The target is RES family NAD+ phosphorylase from Gammaproteobacteria.

Target sequence: MRLYRIARAKYAIDLSGEGSRLYGGRWTPPGYPAIYTSEHPALAAWENAVHFGLEEPVAPLDFRLIELVVPIDAAASVLDIPSIPHNPVSVGRDWLETRANDILLMRVPSVVIPLSWNIILNPRHPDAKQITVRDHGAFVFDVRLPFTKDPSP

Starting minibinder sequence: HKKLSKKELKKEFEKEFKELKEEFDELENDPDFSFKDMKKFFKALQKVNEEFGPYQREELEEFSKEVLDRLAQ

Folding the sequences together gives this model.
Amino acid sequence: MRLYRIARAKYAIDLSGEGSRLYGGRWTPPGYPAIYTSEHPALAAWENAVHFGLEEPVAPLDFRLIELVVPIDAAASVLDIPSIPHNPVSVGRDWLETRANDILLMRVPSVVIPLSWNIILNPRHPDAKQITVRDHGAFVFDVRLPFTKDPSP
Amino acid sequence: HKKLSKKELKKEFEKEFKELKEEFDELENDPDFSFKDMKKFFKALQKVNEEFGPYQREELEEFSKEVLDRLAQ
């Protein structure tokens, strides 16, 4: 299973989930580390574009496209959430409080791109150490396209 | 709130889905399309999903994946 996230270069290979532990996220409460990823690199780009409000000029470009490779056996530990619930944070709280050692991944709908999926990873799950990180290099938000085209060879 | 027959719903979906596909084709071929244009397209996709998703889920999911694949090119 391949997962994608866009992160500041300083934190590109950091799988601690510290930001989510401190501040929470849409699907997880403060106090629990979590790593938010997308099942597609274009979705990761649009999630970040919406989050950072890239309709306006932004600070220097230090973002990286990060791929997480989850081994097949570890990827079997997934909780699928088929639709956006009334209170998404309660779903993630229940997962991380009661099923943290059972479920590595929670697969959730994107609120940005309909019918597309994000994956939230529990870095404290025993199998999280099997995940490998690949840094695909600098990521540039394109105001005309959500994903930077690679230069042609 | 008028209920449409299954046949009427499918006919309406095919019309709306065709228009949605044409909208994306137009955006993809426009060298000057913007972040705002894509947000408008995603809102249109969401409207179709809200109206027809219970009935045409597989086709809409396949299209959303196709959109993502084409955006990544």
């Amino acid at each position: 299973m391949r997962l994608y996230r866009i992160a500041r270069a300083k934190y590109a290979i950091d799988l601690s989930g510290e930001g989510s532990r401190l501040y929470g996220g849409r699907w997880t409460p403060p106090g629990y580390p979590a790593i938010y990823t997308s099942e597609h690199p274009a979705l990761a780009a649009w999630e970040n574009a919406v989050h950072f409000g890239l309709e306006e000029p932004v600070a220097p470009l230090d973002f990286r496209l990060i791929e997480l490779v989850v081994p097949i056996d570890a990827a079997a530990s997934v909780l699928d959430i088929p639709s956006i619930p009334h209170n998404p944070v309660s779903v993630g709280r229940d997962w991380l409080e009661t099923r943290a050692n059972d479920i590595l991944l929670m697969r959730v709908p994107s609120v940005v791109i309909p019918l597309s999926w994000n994956i939230i990873l529990n870095p404290r799950h025993p199998d999280a150490k099997q995940i490998t990180v690949r840094d695909h290099g600098a990521f540039v938000f394109d105001v005309r396209l959500p994903f930077t085209k690679d230069p042609s060879p | 709130h008028k209920k449409l027959s299954k046949k009427e719903l499918k006919k309406e979906f095919e019309k709306e889905f065709k228009e949605l596909k044409e909208e994306f084709d137009e955006l993809e071929n426009d060298p000057d399309f913007s972040f705002k244009d894509m947000k408008k397209f995603f809102k249109a996709l969401q409207k179709v999903n809200e109206e027809f998703g219970p009935y045409q889920r597989e086709e809409l999911e396949e299209f959303s994946k196709e959109v993502l694949d084409r955006l990544a090119q």

All structures here are computed rather than measured, so read every effect on binding as a prediction.

Tried p.Leu71Glu; binding to the target drops, per model. Binder Leu71, near the end of helix 2, only grazes target Ala42 and Trp46, and glutamate does the same. Binder Ser64 even gains a hydrogen bond to target Ser116, so the contacts don't explain the drop. One possibility is that a carboxylate is costly to place beside those nonpolar side chains. The starting design remains the parent sequence.

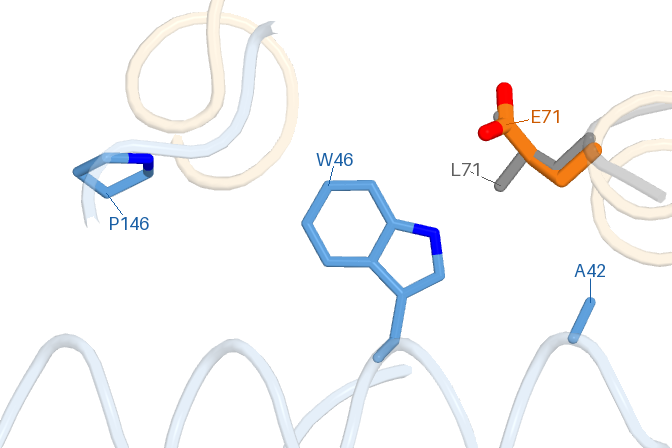
Binder p.Leu71Glu, with the old side chain in gray, the new one in orange, and target Ala42, Trp46 and Pro146 in blue. Dashes in these pictures mark polar contacts in a single prediction; a bond that most other predictions lack is treated as absent in the text.

The model suggests that p.Gln46Asn with p.Asn49Ala leaves affinity for the target lower than before. Both mutations shorten side chains on binder helix 2. Asn46 still rests against target Pro114, but Ala49 gives up the asparagine's contact with target Leu115. That lost packing is a plausible cause, though the two mutations aren't tested separately. Neither is kept.

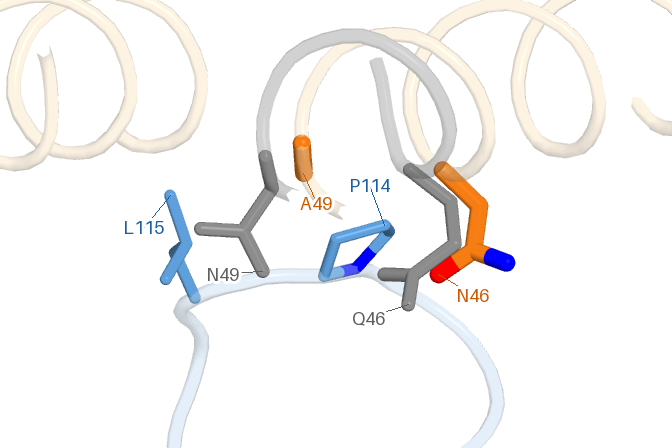
Binder p.Gln46Asn and p.Asn49Ala beside target Pro114 and Leu115.

Under p.Ser34Thr, p.Phe35Met, p.Leu45Trp and p.Glu61Arg, the predicted affinity of this binder moves downward. Binder Met35 keeps target Trp46 and Ala49 while trading Val50 for Leu54 and Glu55, and loop residue 34 brushes target Val143 instead of Arg144. Binder Trp45 reaches target Ile113 as well as Pro114, and Arg61 adds a salt bridge to target Glu39 and a hydrogen bond to the Leu115 backbone. That sounds attractive, but the whole binder shifts, so the new contacts may come with a poorer overall fit. The parent sequence stays.

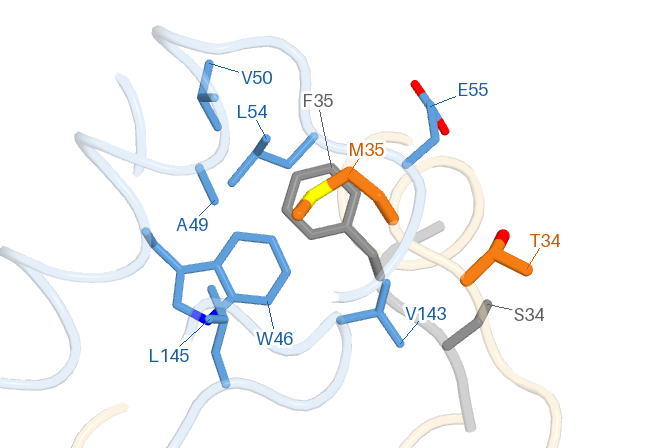
Binder p.Phe35Met and p.Ser34Thr with target Trp46, Ala49, Leu54, Glu55 and Val143.

After p.Glu28Met and p.Lys39Phe, the binder is predicted to bind tighter. On helix 2, Lys39 forms a salt bridge with target Glu55, whereas Phe39 lies against target Trp46 and Val50. Binder Phe42 also picks up target Val112. Met28, on helix 1, just reaches target Arg144, where the glutamate has no lasting contact. Covering a hydrophobic patch is probably worth more here than a surface salt bridge, although either mutation could contribute. This mutant becomes the parent sequence.

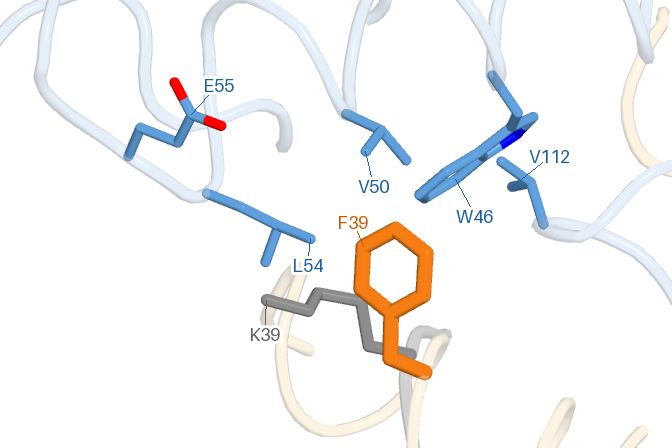
Binder p.Lys39Phe among target Trp46, Val50, Glu55 and Val112.

Tried p.Phe33Tyr, p.Phe39Tyr, p.Leu60Phe and p.Leu71Phe; binding drops sharply, per model. In the parent sequence, loop residue Phe33 leans on target Arg144 and Phe39 covers target Trp46 and Val50, while the two helix 2 leucines make only glancing contacts. The mutant can't be placed reliably on the target, so there is no telling whether the added hydroxyls or the added bulk matter more. All four are discarded.

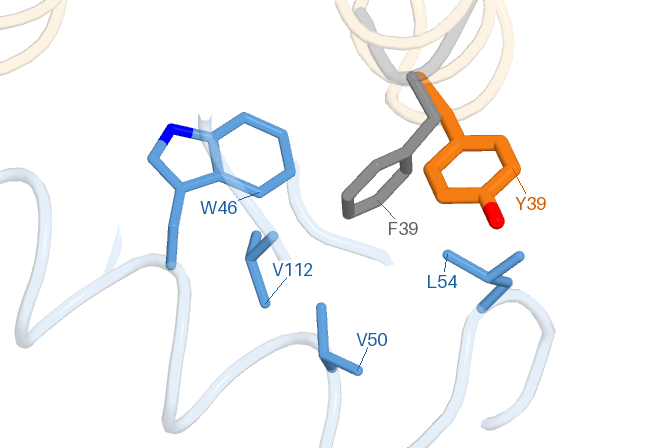
Binder p.Phe39Tyr with target Trp46, Val50, Leu54 and Val112.

The model suggests that p.Phe42Arg leaves affinity far lower than before. Binder Phe42, on helix 2, nestles against target Trp46, Val112 and Ile113. Arginine replaces that packing with a hydrogen bond to the backbone of target Val111, and binder Ser64 loses its bond to the target Leu115 backbone. Since this is a single mutation, it is good evidence that the site prefers a nonpolar ring to a flexible, charged chain. Phe42 stays.

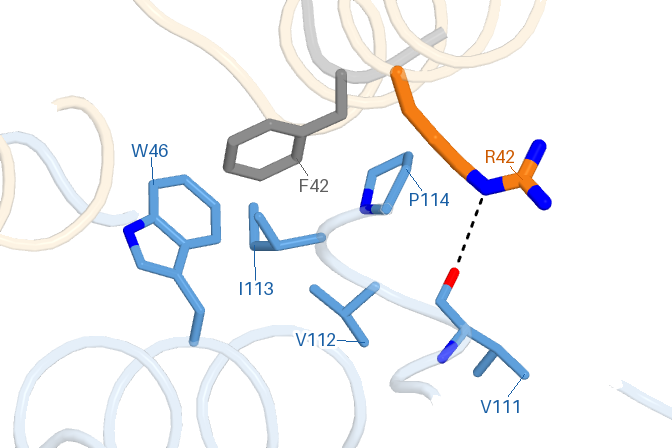
Binder p.Phe42Arg next to target Trp46, Val111, Val112 and Ile113.

Under p.Phe35Asp, the computed affinity moves downward. Binder Phe35, at the start of helix 2, touches target Trp46, Ala49 and Pro146. Aspartate retains only Trp46, and binder Phe42 loses target Val112. A short, charged side chain presumably covers this nonpolar surface poorly and pays for any water it sheds. The mutation is not kept.

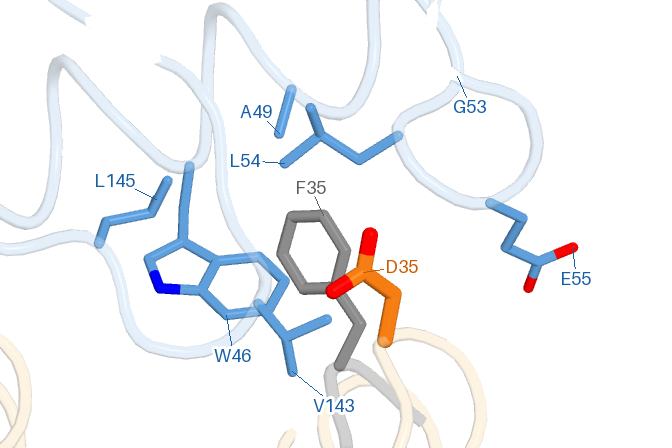
Binder p.Phe35Asp near target Trp46, Ala49, Leu54 and Val143.

After p.Ser64Gln, the binder is expected to bind much more loosely. Binder Ser64, on helix 2, hydrogen bonds to the backbone of target Pro114 and Leu115. Glutamine still touches Leu115 but keeps only the bond to Pro114, and binder Phe42 again loses target Val112. Being polar is apparently not enough: serine's small size probably lets the helix sit close to this target loop. Ser64 stays.

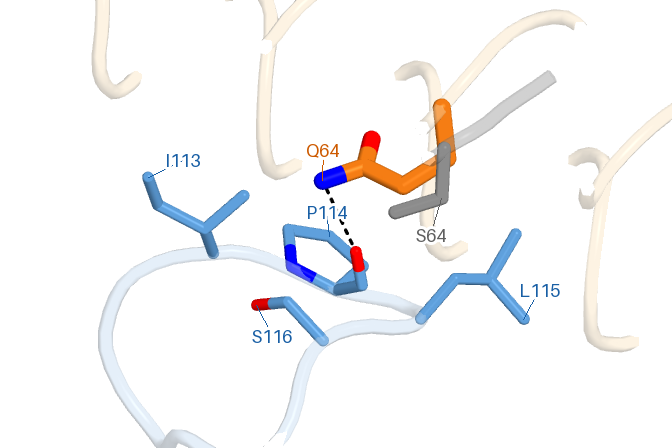
Binder p.Ser64Gln beside target Ile113, Pro114, Leu115 and Ser116.

Tried p.Arg57Trp with p.Ser64Tyr; modeled binding falls steeply. Binder Arg57, also on helix 2, has no consistent target contact, while Ser64 supplies the backbone hydrogen bonds just described. No dependable bound arrangement emerges for the mutant. Crowding at position 64 would agree with the glutamine result, but the tryptophan may also play a part. Neither is carried forward.

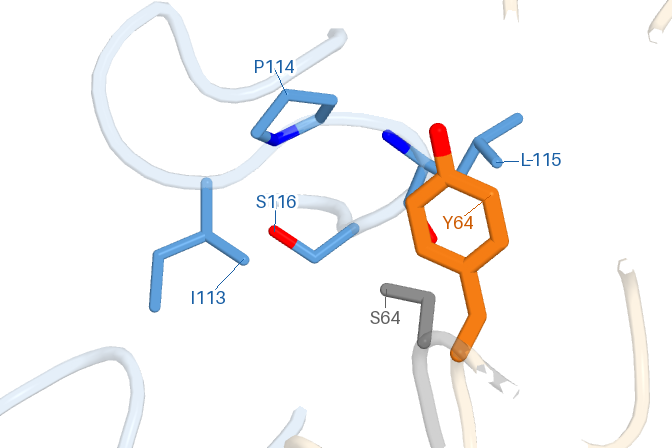
Binder p.Ser64Tyr overlaid on the parent's pose, with target Pro114, Leu115 and Ser116.

The model suggests that p.Asp30Tyr with p.Phe42Tyr leaves affinity much lower than before. Binder loop residue 30 loses its faint contact with target Arg144. Tyr42 sits on target Ile113 and Pro114, no longer reaching Trp46 or Val112, and binder Leu68 comes off Ile113. Gains elsewhere, including a backbone hydrogen bond between binder Phe35 and target Arg144, don't compensate. The hydroxyl may be unwelcome in the same hydrophobic site that disfavors arginine, though it isn't tested alone. The parent sequence stands.

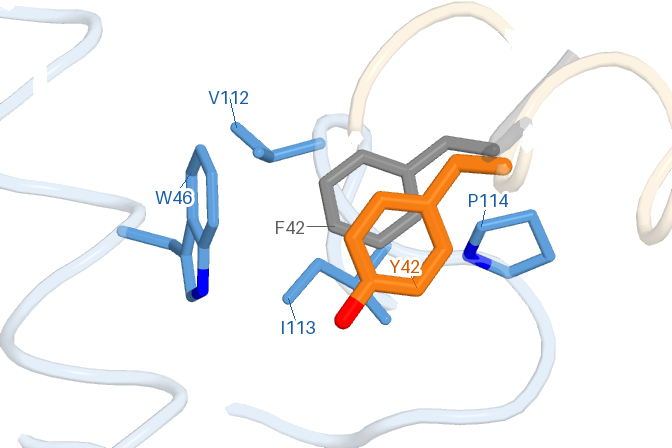
Binder p.Phe42Tyr with target Trp46, Val112, Ile113 and Pro114.

Under p.Gln46Tyr, p.Glu61Phe, p.Leu68Gln and p.Leu71Trp, predicted affinity moves a long way downward. In the parent sequence, Leu68 fits against target His40, Ala42, Leu43 and Ile113, Gln46 meets target Pro114, and Glu61 and Leu71 are peripheral. Making a well-packed leucine polar while adding three aromatic side chains to helix 2 could spoil the fit, but the mutant's placement is too uncertain to show how. None is kept.

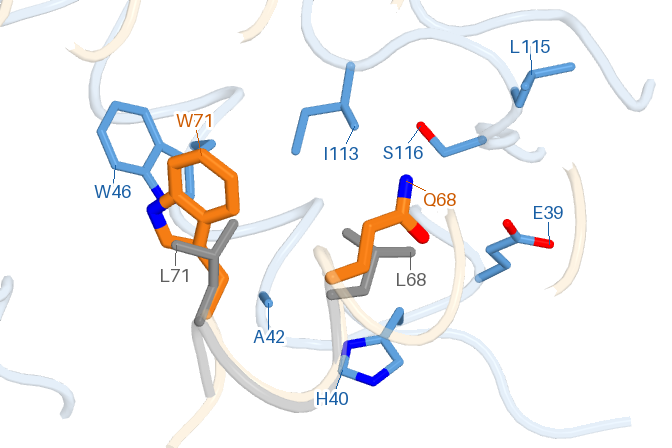
Binder p.Leu68Gln and p.Leu71Trp overlaid on the parent's pose, with target His40, Ala42, Trp46 and Ile113.

After p.Phe33Ile, p.Glu61Asp, p.Leu68Gln and p.Leu71Tyr, the binder is predicted to bind far more loosely. These mutations replace the loop ring that rests on target Arg144, two lightly engaged helix residues and, again, Leu68. The model gives no trustworthy complex. Sharing p.Leu68Gln with the previous mutant makes that mutation a suspect, but both mutants also alter positions 61 and 71. The parent sequence is unchanged.

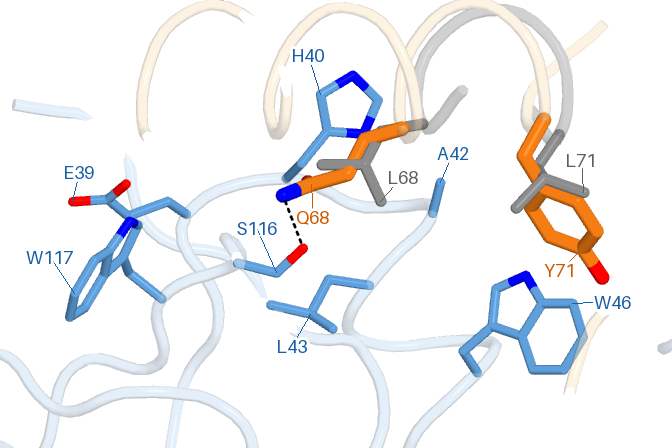
Binder p.Leu68Gln and p.Leu71Tyr near target His40, Ala42, Leu43 and Trp46.

Tried p.Ser34Thr, p.Phe35Met, p.Gln46Asn and p.Glu50Lys; binding holds about steady, per model. Binder Met35 keeps target Trp46 and exchanges Ala49 and Pro146 for Leu54, Phe141 and Val143. Asn46 still meets target Pro114, Thr34 now skims target Val143, and binder position 50 remains out of contact. Elsewhere, binder Leu60 gains target Leu115 while Phe42 loses target Val112. It looks like an even exchange of nonpolar contacts, and the mutations are not adopted.

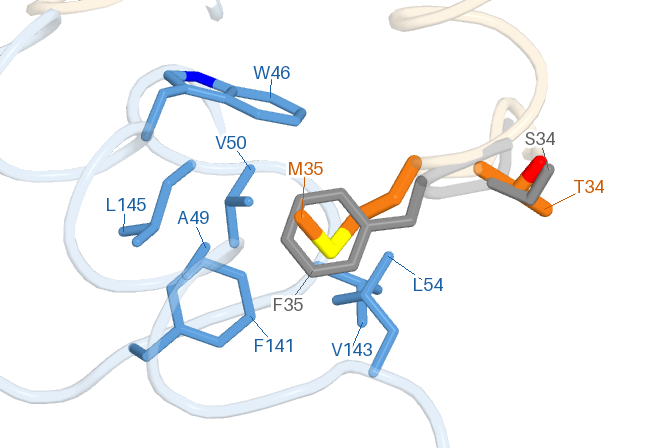
Binder p.Phe35Met and p.Ser34Thr with target Trp46, Leu54, Phe141 and Val143.

The model suggests that p.Leu45Phe leaves affinity higher than before. Both side chains reach from binder helix 2 to target Pro114, and with phenylalanine in place, binder Glu61 also settles against target Leu115. Aromatic faces stack well on proline rings, which may explain the gain. The earlier tryptophan here comes with three other mutations and a shifted binder, so it can't tell us whether a larger ring would work alone. Phe45 joins the parent sequence.

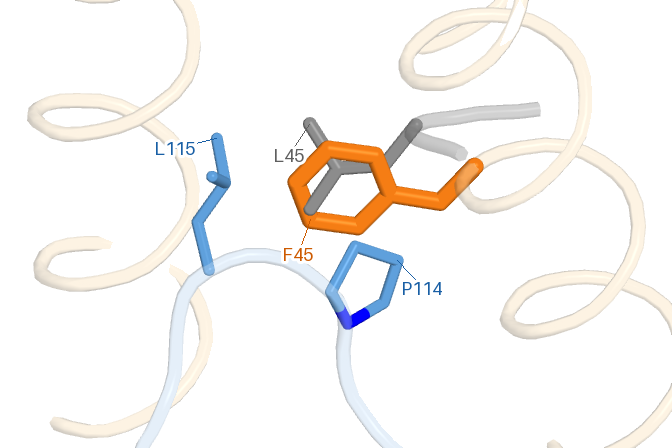
Binder p.Leu45Phe beside target Pro114 and Leu115.

Under p.Phe35Met alone, the computed affinity hardly moves. In the current parent sequence, Phe35 contacts target Trp46, Ala49, Leu54, Phe141 and Val143. Methionine loses Ala49, keeps the rest and adds target Glu55 and Glu56. Together with the aspartate result, this suggests that position 35 needs hydrophobic bulk but not necessarily a ring. Phe35 is retained.

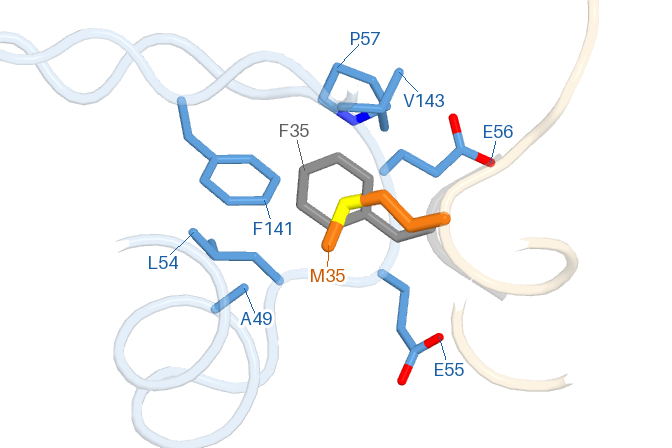
Binder p.Phe35Met among target Ala49, Leu54, Glu55, Glu56, Phe141 and Val143.

After p.Asn29Asp, p.Phe42Tyr, p.Phe45Leu and p.Asp69His, the binder is expected to bind much more weakly. Asn29 on helix 1 has no stable target contact, but the other mutations add a hydroxyl to Phe42, undo the favorable change at position 45 and replace the aspartate that hydrogen bonds to target His40. With no reliable bound structure, the loss can't be divided among them. All four are dropped.

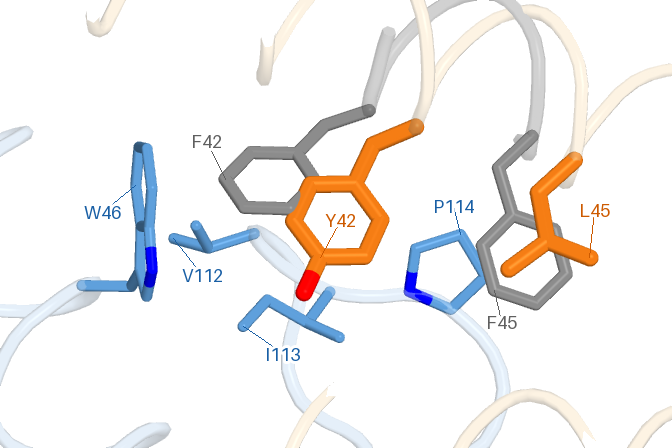
Binder p.Phe42Tyr and p.Phe45Leu with target Trp46, Val112, Ile113 and Pro114.

Tried p.Asp30Ser, p.Phe33Ala, p.Phe52Tyr and p.Gly53Ile; binding to the target rises, per model. On helix 2, Ile53 reaches target Leu115, which glycine does not. In the binder loop, Ala33 only grazes target Val143, where phenylalanine makes fuller contact. Positions 30 and 52 have no steady partner on the target before or after. Extra cover for Leu115 and removal of a flexible glycine from the helix are both plausible reasons, but neither is isolated. All four mutations enter the parent sequence.

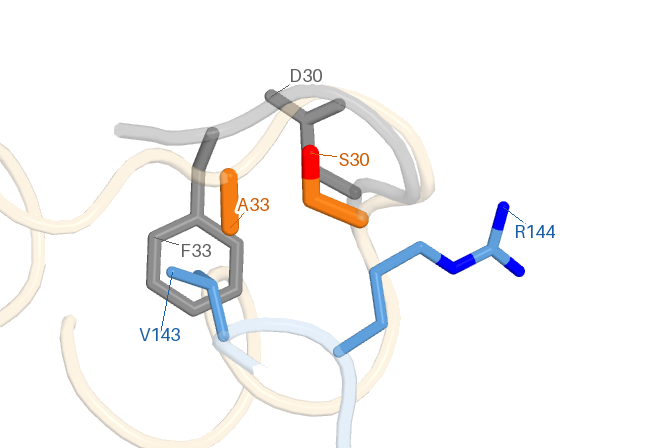
Binder p.Phe33Ala and p.Asp30Ser near target Val143 and Arg144.

The model suggests that p.Ser34Arg, p.Phe39Trp, p.Ala72Ile and p.Gln73Leu leave affinity far lower than before. Binder Phe39 spans target Trp46, Ala49 and Val50, but tryptophan holds only Val50. The binder shifts, and its Phe35 loses target Glu56, Phe141 and Val143. Ile72 gains packing against target Pro41 and Ala42, while binder residues 34 and 73 remain marginal. An oversized ring at position 39 could be displacing the helix, though the other mutations may share responsibility. None is kept.

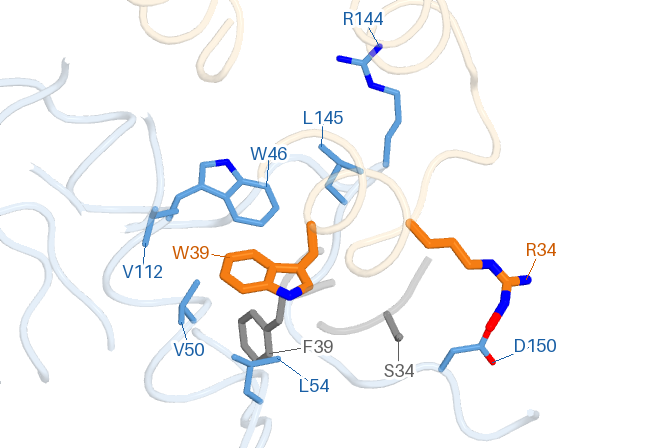
Binder p.Phe39Trp and p.Ser34Arg with target Trp46, Val50, Leu145 and Asp150.

The best design overall carries p.Glu28Met, p.Asp30Ser, p.Phe33Ala, p.Lys39Phe, p.Leu45Phe, p.Phe52Tyr and p.Gly53Ile. It is predicted to bind far better than the starting design, and its interface is modeled with confidence.

Final sequence: HKKLSKKELKKEFEKEFKELKEEFDELMNSPDASFKDMFKFFKAFQKVNEEYIPYQREELEEFSKEVLDRLAQ

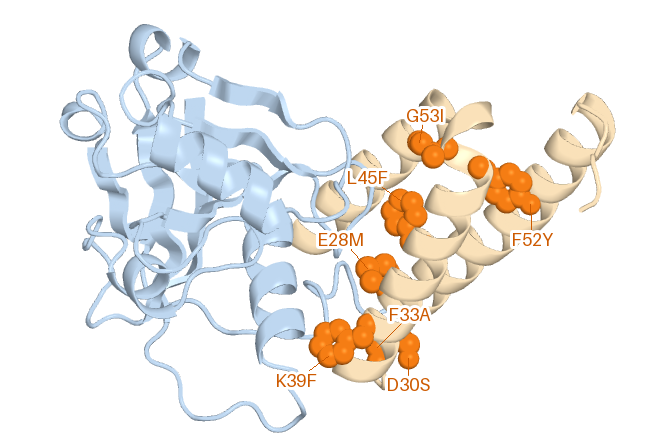
The whole final complex, with the target in pale blue, the binder in pale orange and the side chains that differ from the start as orange spheres.

Against this target, the predictions favor one long helix that covers both the hydrophobic surface around target Trp46 and the target loop from Val111 to Leu115. Around Trp46, they favor a large nonpolar residue at binder position 35 (phenylalanine or methionine) and phenylalanine at 39 and 42, with Met38 packing alongside. Along the loop, they favor binder Phe45 on target Pro114 and a small serine at 64 bonding to the target backbone. In the best design, binder Gln46 also bonds to that backbone, while Asn49, Ile53 and Glu61 gather around target Leu115. Binder Leu68 and Asp69 add nonpolar packing and a hydrogen bond at target His40, though they are only ever mutated in combinations.

The predictions argue against aspartate at binder position 35, arginine at 42, glutamate at 71 and larger side chains at 64. Less directly, they also disfavor tyrosine at 42, tyrosine or tryptophan at 39, and glutamine at 68. They favor filling out the nonpolar face while keeping the helix in place, since both mutants that gain contacts but shift the binder are predicted to bind worse.